# Varying a nanobody against a bacterial NTF2 family protein

The target is a bacterial protein of the nuclear transport factor 2 (NTF2) family. The binding site lies mostly on its β-strands, where hydrophobic side chains mix with polar and charged ones.

Target sequence: MKTLEQQIQDLTDREEIKELTAHYAHGVARGEGAKVAALFTDDGIFINRLNPNDPPQVVRGRAELDKFYGAIKRNTAVPCIHNHLINLAGDEATGTCSIEVRITRNKRSMIGSGYYEDHFRRENGRWKFVERNCTFFHFVPLLEGWAEKAAGTA

Starting nanobody: QVQLVESGGGMVQPGGSLRLSCAASGFIFSIHGMSWVRRAPGKGPEWVSYINFTGHTTIYADSVKGRFTISRDNAKNTLYLQMNSLKPEDTALYYCARGSATKNLKRAYWGQGTQVTVSS

The two are predicted to dock like this:
Amino acid sequence: MKTLEQQIQDLTDREEIKELTAHYAHGVARGEGAKVAALFTDDGIFINRLNPNDPPQVVRGRAELDKFYGAIKRNTAVPCIHNHLINLAGDEATGTCSIEVRITRNKRSMIGSGYYEDHFRRENGRWKFVERNCTFFHFVPLLEGWAEKAAGTA
Amino acid sequence: QVQLVESGGGMVQPGGSLRLSCAASGFIFSIHGMSWVRRAPGKGPEWVSYINFTGHTTIYADSVKGRFTISRDNAKNTLYLQMNSLKPEDTALYYCARGSATKNLKRAYWGQGTQVTVSS
Repeated sequence: MKTLEQQIQDLTDREEIKELTAHYAHGVARGEGAKVAALFTDDGIFINRLNPNDPPQVVRGRAELDKFYGAIKRNTAVPCIHNHLINLAGDEATGTCSIEVRITRNKRSMIGSGYYEDHFRRENGRWKFVERNCTFFHFVPLLEGWAEKAAGTA
Repeated sequence: QVQLVESGGGMVQPGGSLRLSCAASGFIFSIHGMSWVRRAPGKGPEWVSYINFTGHTTIYADSVKGRFTISRDNAKNTLYLQMNSLKPEDTALYYCARGSATKNLKRAYWGQGTQVTVSS
């Protein structure tokens, strides 16, 4: 049974987690790689599956996270996030949200649609990513699209 | 307190199979990604595999890809490692670890290990 104080803390935690995911998105778009990497715990992991038939991209631990995000350039990827669901468990939480991303890659306009599966932990009063796992339903050149004839959509 | 108890190790001939289990308690298993780590005689720890908290993503070291399969049963708080086509170089003490196993494999979040010995 939750007290009023616990209910207020739950609402605050949900808002802070949502802002964490927003800080990630803004940081990526603005090329603020050091700030994005700092949003992860030292044991954090980022996983990105652009295509179900390919191995995922995996960035594991402080050294790899700092290097990977430190290479992000301003205005290369512009993510938008939506549809947050968050499950709190004390100083831990899990969440999912939708992502749509516009990426400039080798002079091509790429568009992606998918979702995150996230594990969060509160450390020293701040929520951080323990795991951010991105799965794309579509990641394709904008001019080519993703639709197939009615019989071919996977 | 976080407790991880590995079992299922033993001696096996090259080409054989073993299935390791890790019983977890003292934390909410279903919200944590889990790893297997091994330590061969005279060597430091080597990360083997990771499975995320939902079980949707599994990741393997190149040395075990195609031979080992990590899985989890969140209802039973148990992590598994199916090891097929075992080789002598797979001989090691195998540990279950909470998380990605990248934060200095020192303490608190891994078990005592189970010995796997692959010999002719």

All structures here, and all verdicts on whether a mutation helps, harms or preserves binding, are computed rather than measured. Each mutant is made from the incumbent, the best design so far. Numbering is sequential along each chain and follows no antibody scheme.

## CDR1 and the strands it faces

Does Ile31→Tyr improve binding, or is it a liability? It improves predicted binding. In CDR1, Ile31 rests on the target's Glu92 and Thr94, and its backbone hydrogen-bonds to target His119. Tyrosine keeps all this and also reaches Asn87, Ala89 and Ala93, so the ring probably helps by covering more of the strand surface. This mutant becomes the incumbent.

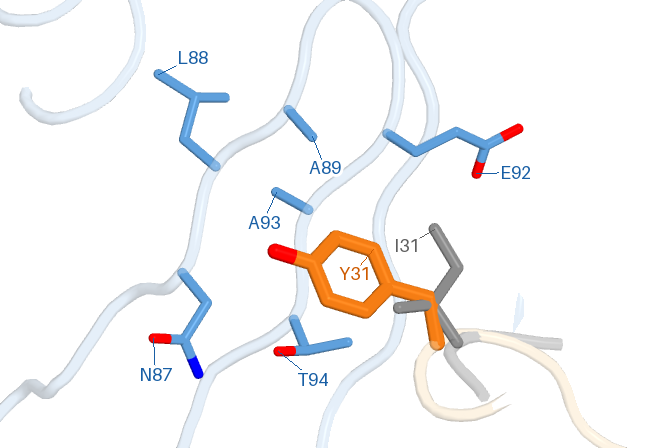
Ile31→Tyr, with the old side chain gray, the new one orange, and target residues including Asn87, Ala89, Glu92 and Thr94 blue. Each close-up shows one of several predicted models, with close polar atoms joined by dashes; the text follows the consensus of the predictions, so the two can differ.

With Tyr31→Ile/Thr54→Ser, is binding tightened or loosened? Loosened, by the look of the prediction. Isoleucine gives up the target's Asn87, Ala89 and Ala93. In CDR2, Ser54 retains threonine's hydrogen bond to target Glu117 but no longer packs against it. Undoing the tyrosine could explain the loss, leaving serine's share unknown.

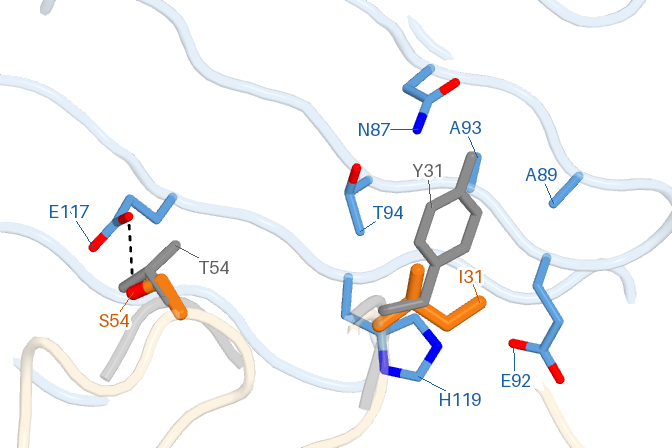
Tyr31→Ile/Thr54→Ser beside target Asn87, Ala89, Thr94 and Glu117.

Would the His32→Tyr mutant bind better or worse than the incumbent? Worse, as modelled. The binder's His32 lies against target His119. Tyrosine stays there and adds packing and a hydrogen bond with Glu92, so the contacts do not explain the decline.

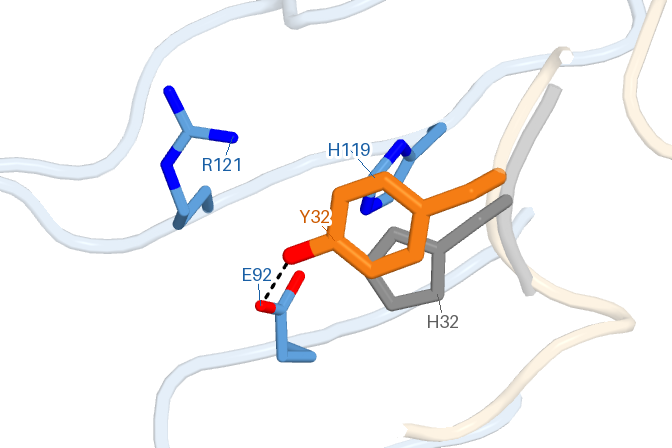
His32→Tyr beside target Glu92, His119 and Arg121.

How would His32→Arg/Asn52→His change engagement with the target? It greatly weakens predicted engagement. In the incumbent, His32 meets target His119 and CDR2's Asn52 hydrogen-bonds to target Glu131. The mutant cannot be placed reliably, so neither mutation can be singled out.

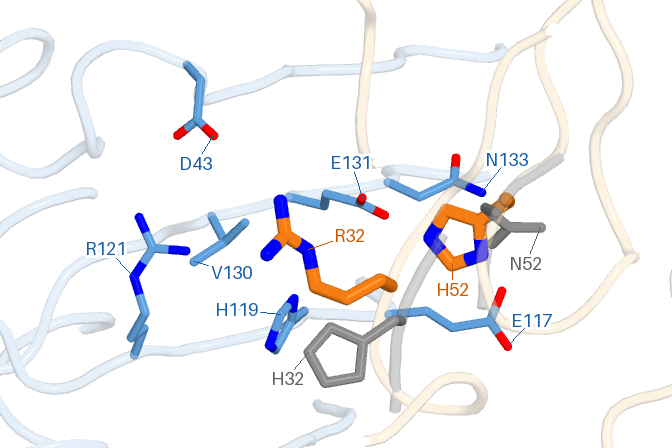
His32→Arg/Asn52→His with target Glu117, His119, Arg121 and Glu131.

Does Tyr31→Ala/Ser100→Thr make the association less stable? Yes, the computed association is far less stable. Alanine only grazes target Thr94, losing the ring's broad contact and the backbone bond to His119. In CDR3, Thr100 still touches target Ile45 but lacks serine's contact with Arg60 and hydrogen bond to the Asp43 backbone. CDR2 contacts also shift, and either mutation could contribute.

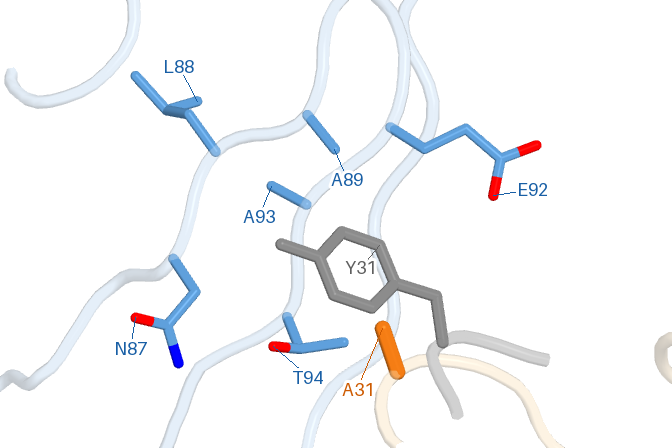
Tyr31→Ala beside target Asn87, Ala89, Glu92 and Thr94.

Is Tyr31→Asp an improvement or a liability? It is predicted to be a severe liability, and no dependable bound arrangement emerges. A likely reason is that aspartate is too short to cover tyrosine's patch and brings a negative charge near the target's Glu92.

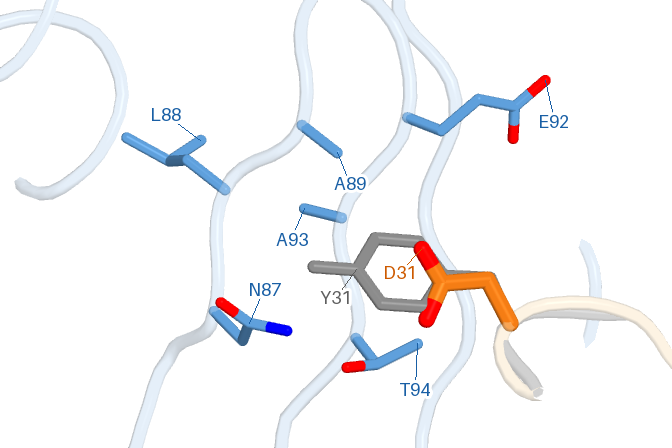
Tyr31→Asp with target Asn87, Ala89, Glu92 and Thr94.

## CDR2 and the surface around target Glu117 and Glu131

With Phe53→Ile/Ile59→Leu, does binding tighten or loosen? It is expected to loosen. The binder's Phe53 spreads across target Thr94, Glu117, Asp118, His119 and Glu131, whereas the smaller, branched isoleucine reaches only Thr94. Leu59 keeps its predecessor's contacts with target Ile47 and Val58 and adds Pro56. The missing ring looks the likelier cause, though this pair alone cannot show it.

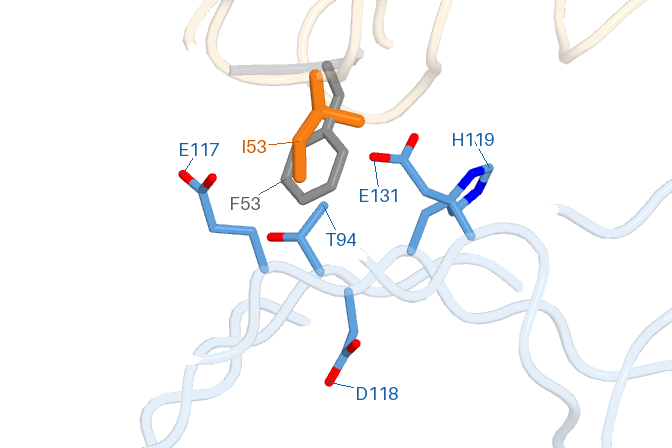
Phe53→Ile beside target Thr94, Glu117, Asp118, His119 and Glu131.

Would Tyr31→His/Phe53→Leu bind better or worse than the incumbent? Far worse, according to the prediction, with no trustworthy placement on the target. Tyr31 and Phe53 cover adjoining patches that meet at target Thr94. Shrinking both plausibly removes too much packing.

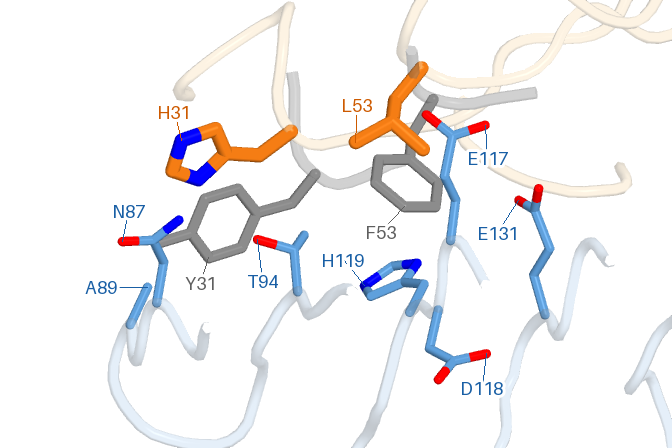
Tyr31→His/Phe53→Leu with target Asn87, Thr94, Glu117 and His119.

What does Asn52→His alone do to engagement? It weakens modelled engagement. Histidine trades the hydrogen bond to target Glu131 for one to the Glu117 backbone, and presses against Glu117 and Asn133. Meanwhile the binder's Thr54 loses Glu117 and Phe53 loses Glu131, suggesting that the larger side chain disturbs its neighbours. The loss is milder than with His32→Arg/Asn52→His, so arginine probably adds harm in that pair.

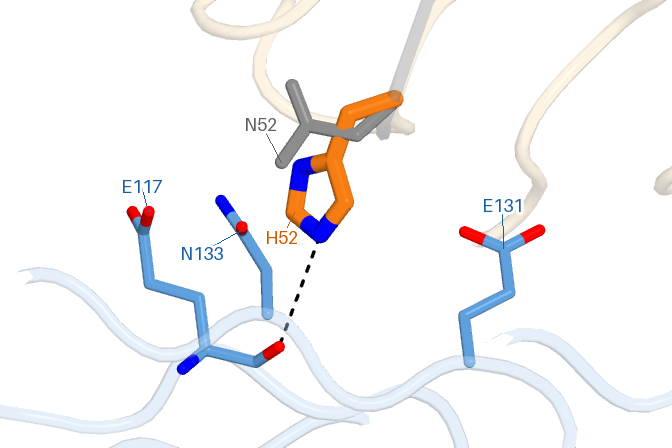
Asn52→His beside target Glu117, Glu131 and Asn133.

Does Tyr50→Arg/His56→Trp destabilize the association? Yes, predicted stability falls sharply. The binder's Tyr50 touches target Ile45 and hydrogen-bonds to Glu131, while His56 hydrogen-bonds to target Glu117. Arginine might seem suited to these acidic residues, but the mutant has no credible binding geometry. The bulky replacements may fit the polar network poorly.

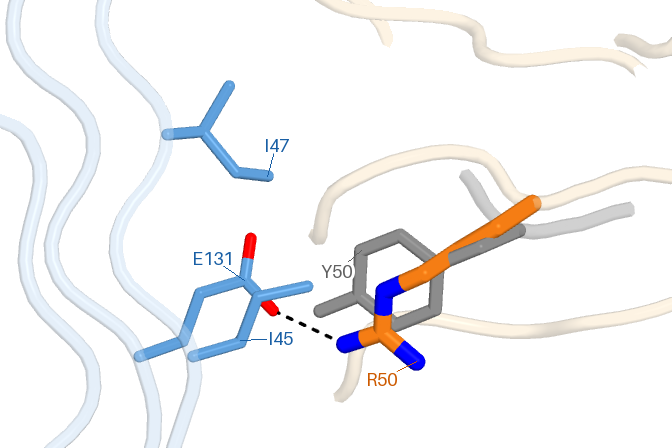
Tyr50→Arg with target Ile45, Ile47 and Glu131.

Does Ile59→Leu by itself help or hurt binding? Neither; it is predicted to be neutral, and the incumbent keeps Ile59. Isoleucine touches target Ile47 and Val58, while leucine here touches only Val58, apparently without cost. This points to Phe53→Ile as the harmful part of the earlier pair.

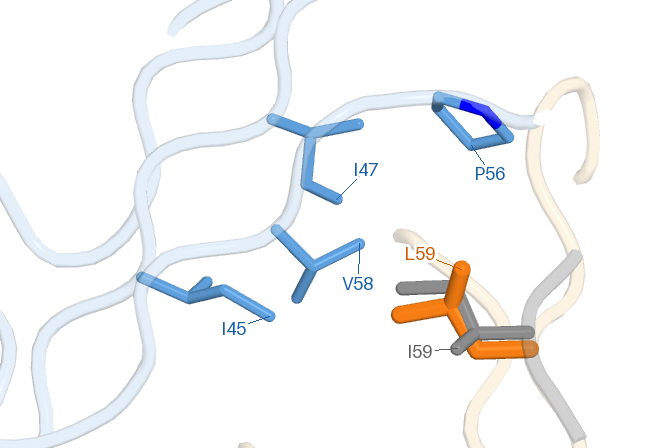
Ile59→Leu beside target Ile45, Ile47, Pro56 and Val58.

## The flanks of the site, from CDR1 to CDR3

With Tyr31→Trp, is binding tightened or loosened? Seemingly neither, as computed, so Tyr31 stays. Tryptophan covers the same target patch, keeps the backbone bond to His119 and adds Leu88. Elsewhere, the binder's Thr54, His56 and Thr57 lose hydrogen bonds, which may offset the wider coverage.

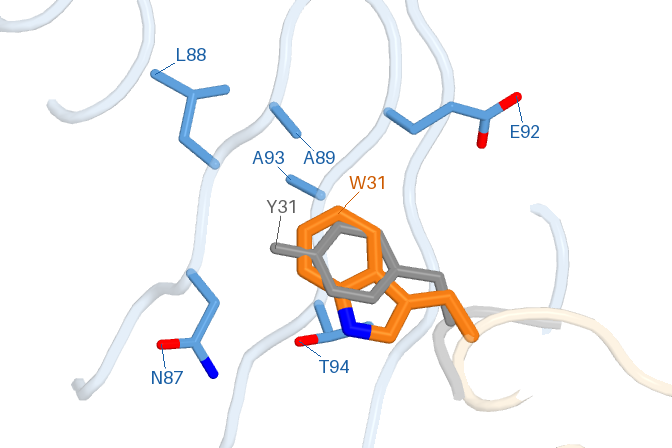
Tyr31→Trp beside target Asn87, Leu88, Ala89 and Thr94.

Would the His32→Tyr/Ile59→Arg mutant bind better or worse than the incumbent? It is predicted to bind far worse, and its position on the target is uncertain. His32→Tyr alone costs less, which casts suspicion on arginine. It puts a charge where Ile59 meets the target's hydrophobic Ile47 and Val58.

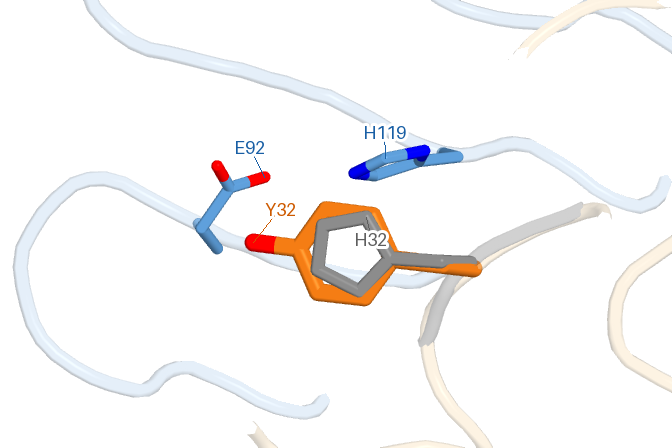
His32→Tyr with target Glu92 and His119, the mutant laid onto the earlier design's pose.

How would His32→Tyr/Ala101→Asp alter engagement? It weakens engagement in the model. Tyr32 again adds target Glu92 to the His119 contact. In CDR3, Ala101 merely brushes target Arg60, and aspartate finds no lasting partner despite its opposite charge. Since Tyr32 alone is also unfavorable, aspartate's role is unclear.

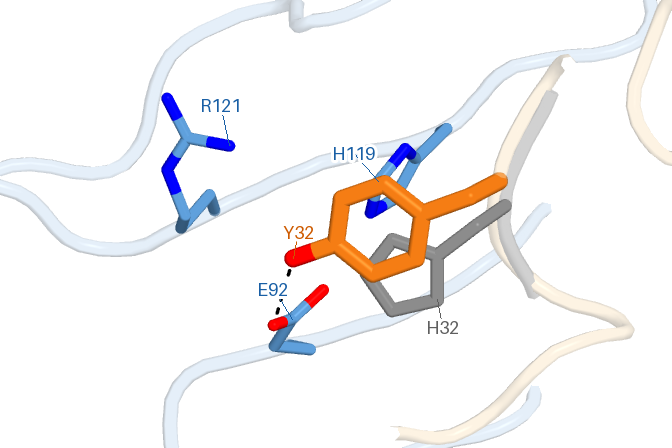
His32→Tyr near target Glu92, His119 and Arg121.

Does Gly33→Ser/Thr102→Phe make the association less stable? No, the predicted association becomes more stable. Gly33 in CDR1 has no persistent target contact, but serine hydrogen-bonds to Glu131, while the binder's Asn52 switches from Glu131 to Glu117. In CDR3, Thr102 leans on target Arg60; phenylalanine instead lies against the hydrophobic Ile45 and Val58, with a backbone hydrogen bond to Arg60. Either mutation or both may supply the gain, and both pass into the new incumbent.

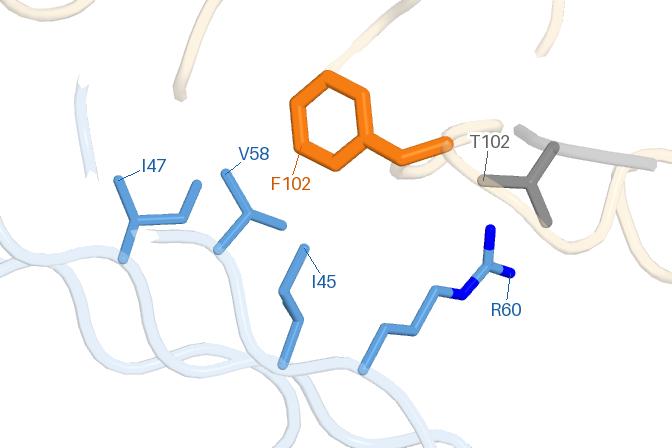
Thr102→Phe with target Ile45, Ile47, Val58 and Arg60, the old binder laid onto the new pose.

On this incumbent, does His32→Tyr improve binding, or is it a liability? Neither; predicted binding is about the same, and His32 stays. Tyrosine keeps the contact with target His119 and hydrogen-bonds to both Glu92 and Arg121. The Arg121 bond, absent in earlier Tyr32 mutants, may compensate for whatever cost this side chain carries.

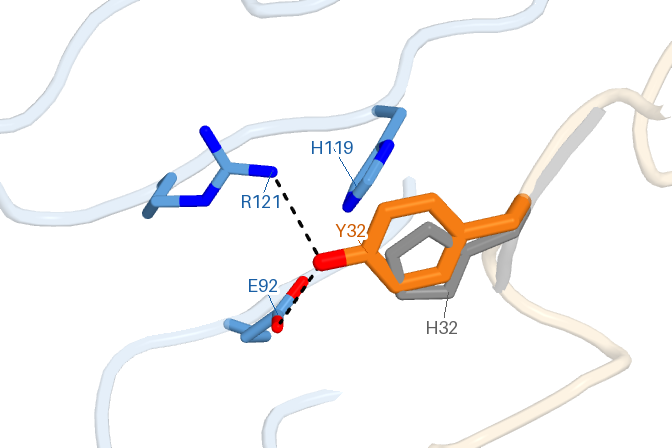
His32→Tyr alongside target Glu92, His119 and Arg121.

## The whole interface

The best design carries Ile31→Tyr/Gly33→Ser/Thr102→Phe and is predicted to bind far better than the starting nanobody.

Final sequence: QVQLVESGGGMVQPGGSLRLSCAASGFIFSYHSMSWVRRAPGKGPEWVSYINFTGHTTIYADSVKGRFTISRDNAKNTLYLQMNSLKPEDTALYYCARGSAFKNLKRAYWGQGTQVTVSS

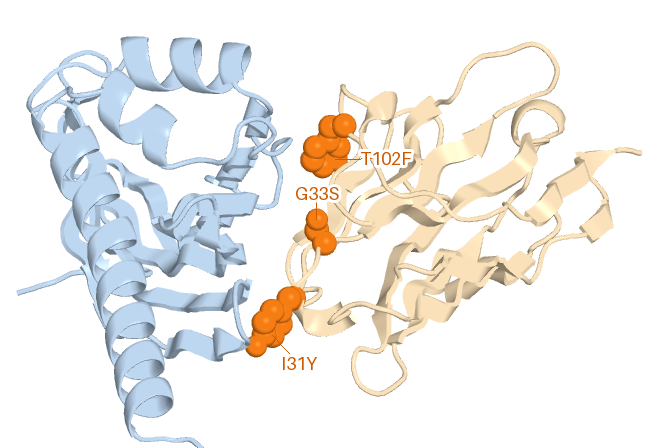
The final complex, with the target pale blue, the binder pale orange, and side chains that differ from the start as orange spheres.

The predictions favor aromatic packing around a polar centre. Binder position 31 suits a large ring, tyrosine or tryptophan, over the target patch that includes Asn87, Ala89 and Thr94. Phenylalanine is favored next to it at 53. On the other flank, isoleucine or leucine at 59 suits the hydrophobic surface around target Ile47 and Val58. Phe102 on target Ile45 and Val58 is favored together with Ser33.

In the centre, the target's glutamates are served by hydrogen-bond donors: the binder's Ser33 and Tyr50 for Glu131, and Asn52, Thr54 and His56 for Glu117. Binder Thr57 adds a hydrogen bond to target Asn133, and Lys103 a salt bridge to target Glu64.

The predictions discourage small or acidic residues at 31, histidine at 52 and loss of the ring at 53. Arginine at 32, 50 or 59 also looks unfavorable, though each appears only in a double mutant. Histidine suffices at 32, where tyrosine makes more contacts without improving predicted binding.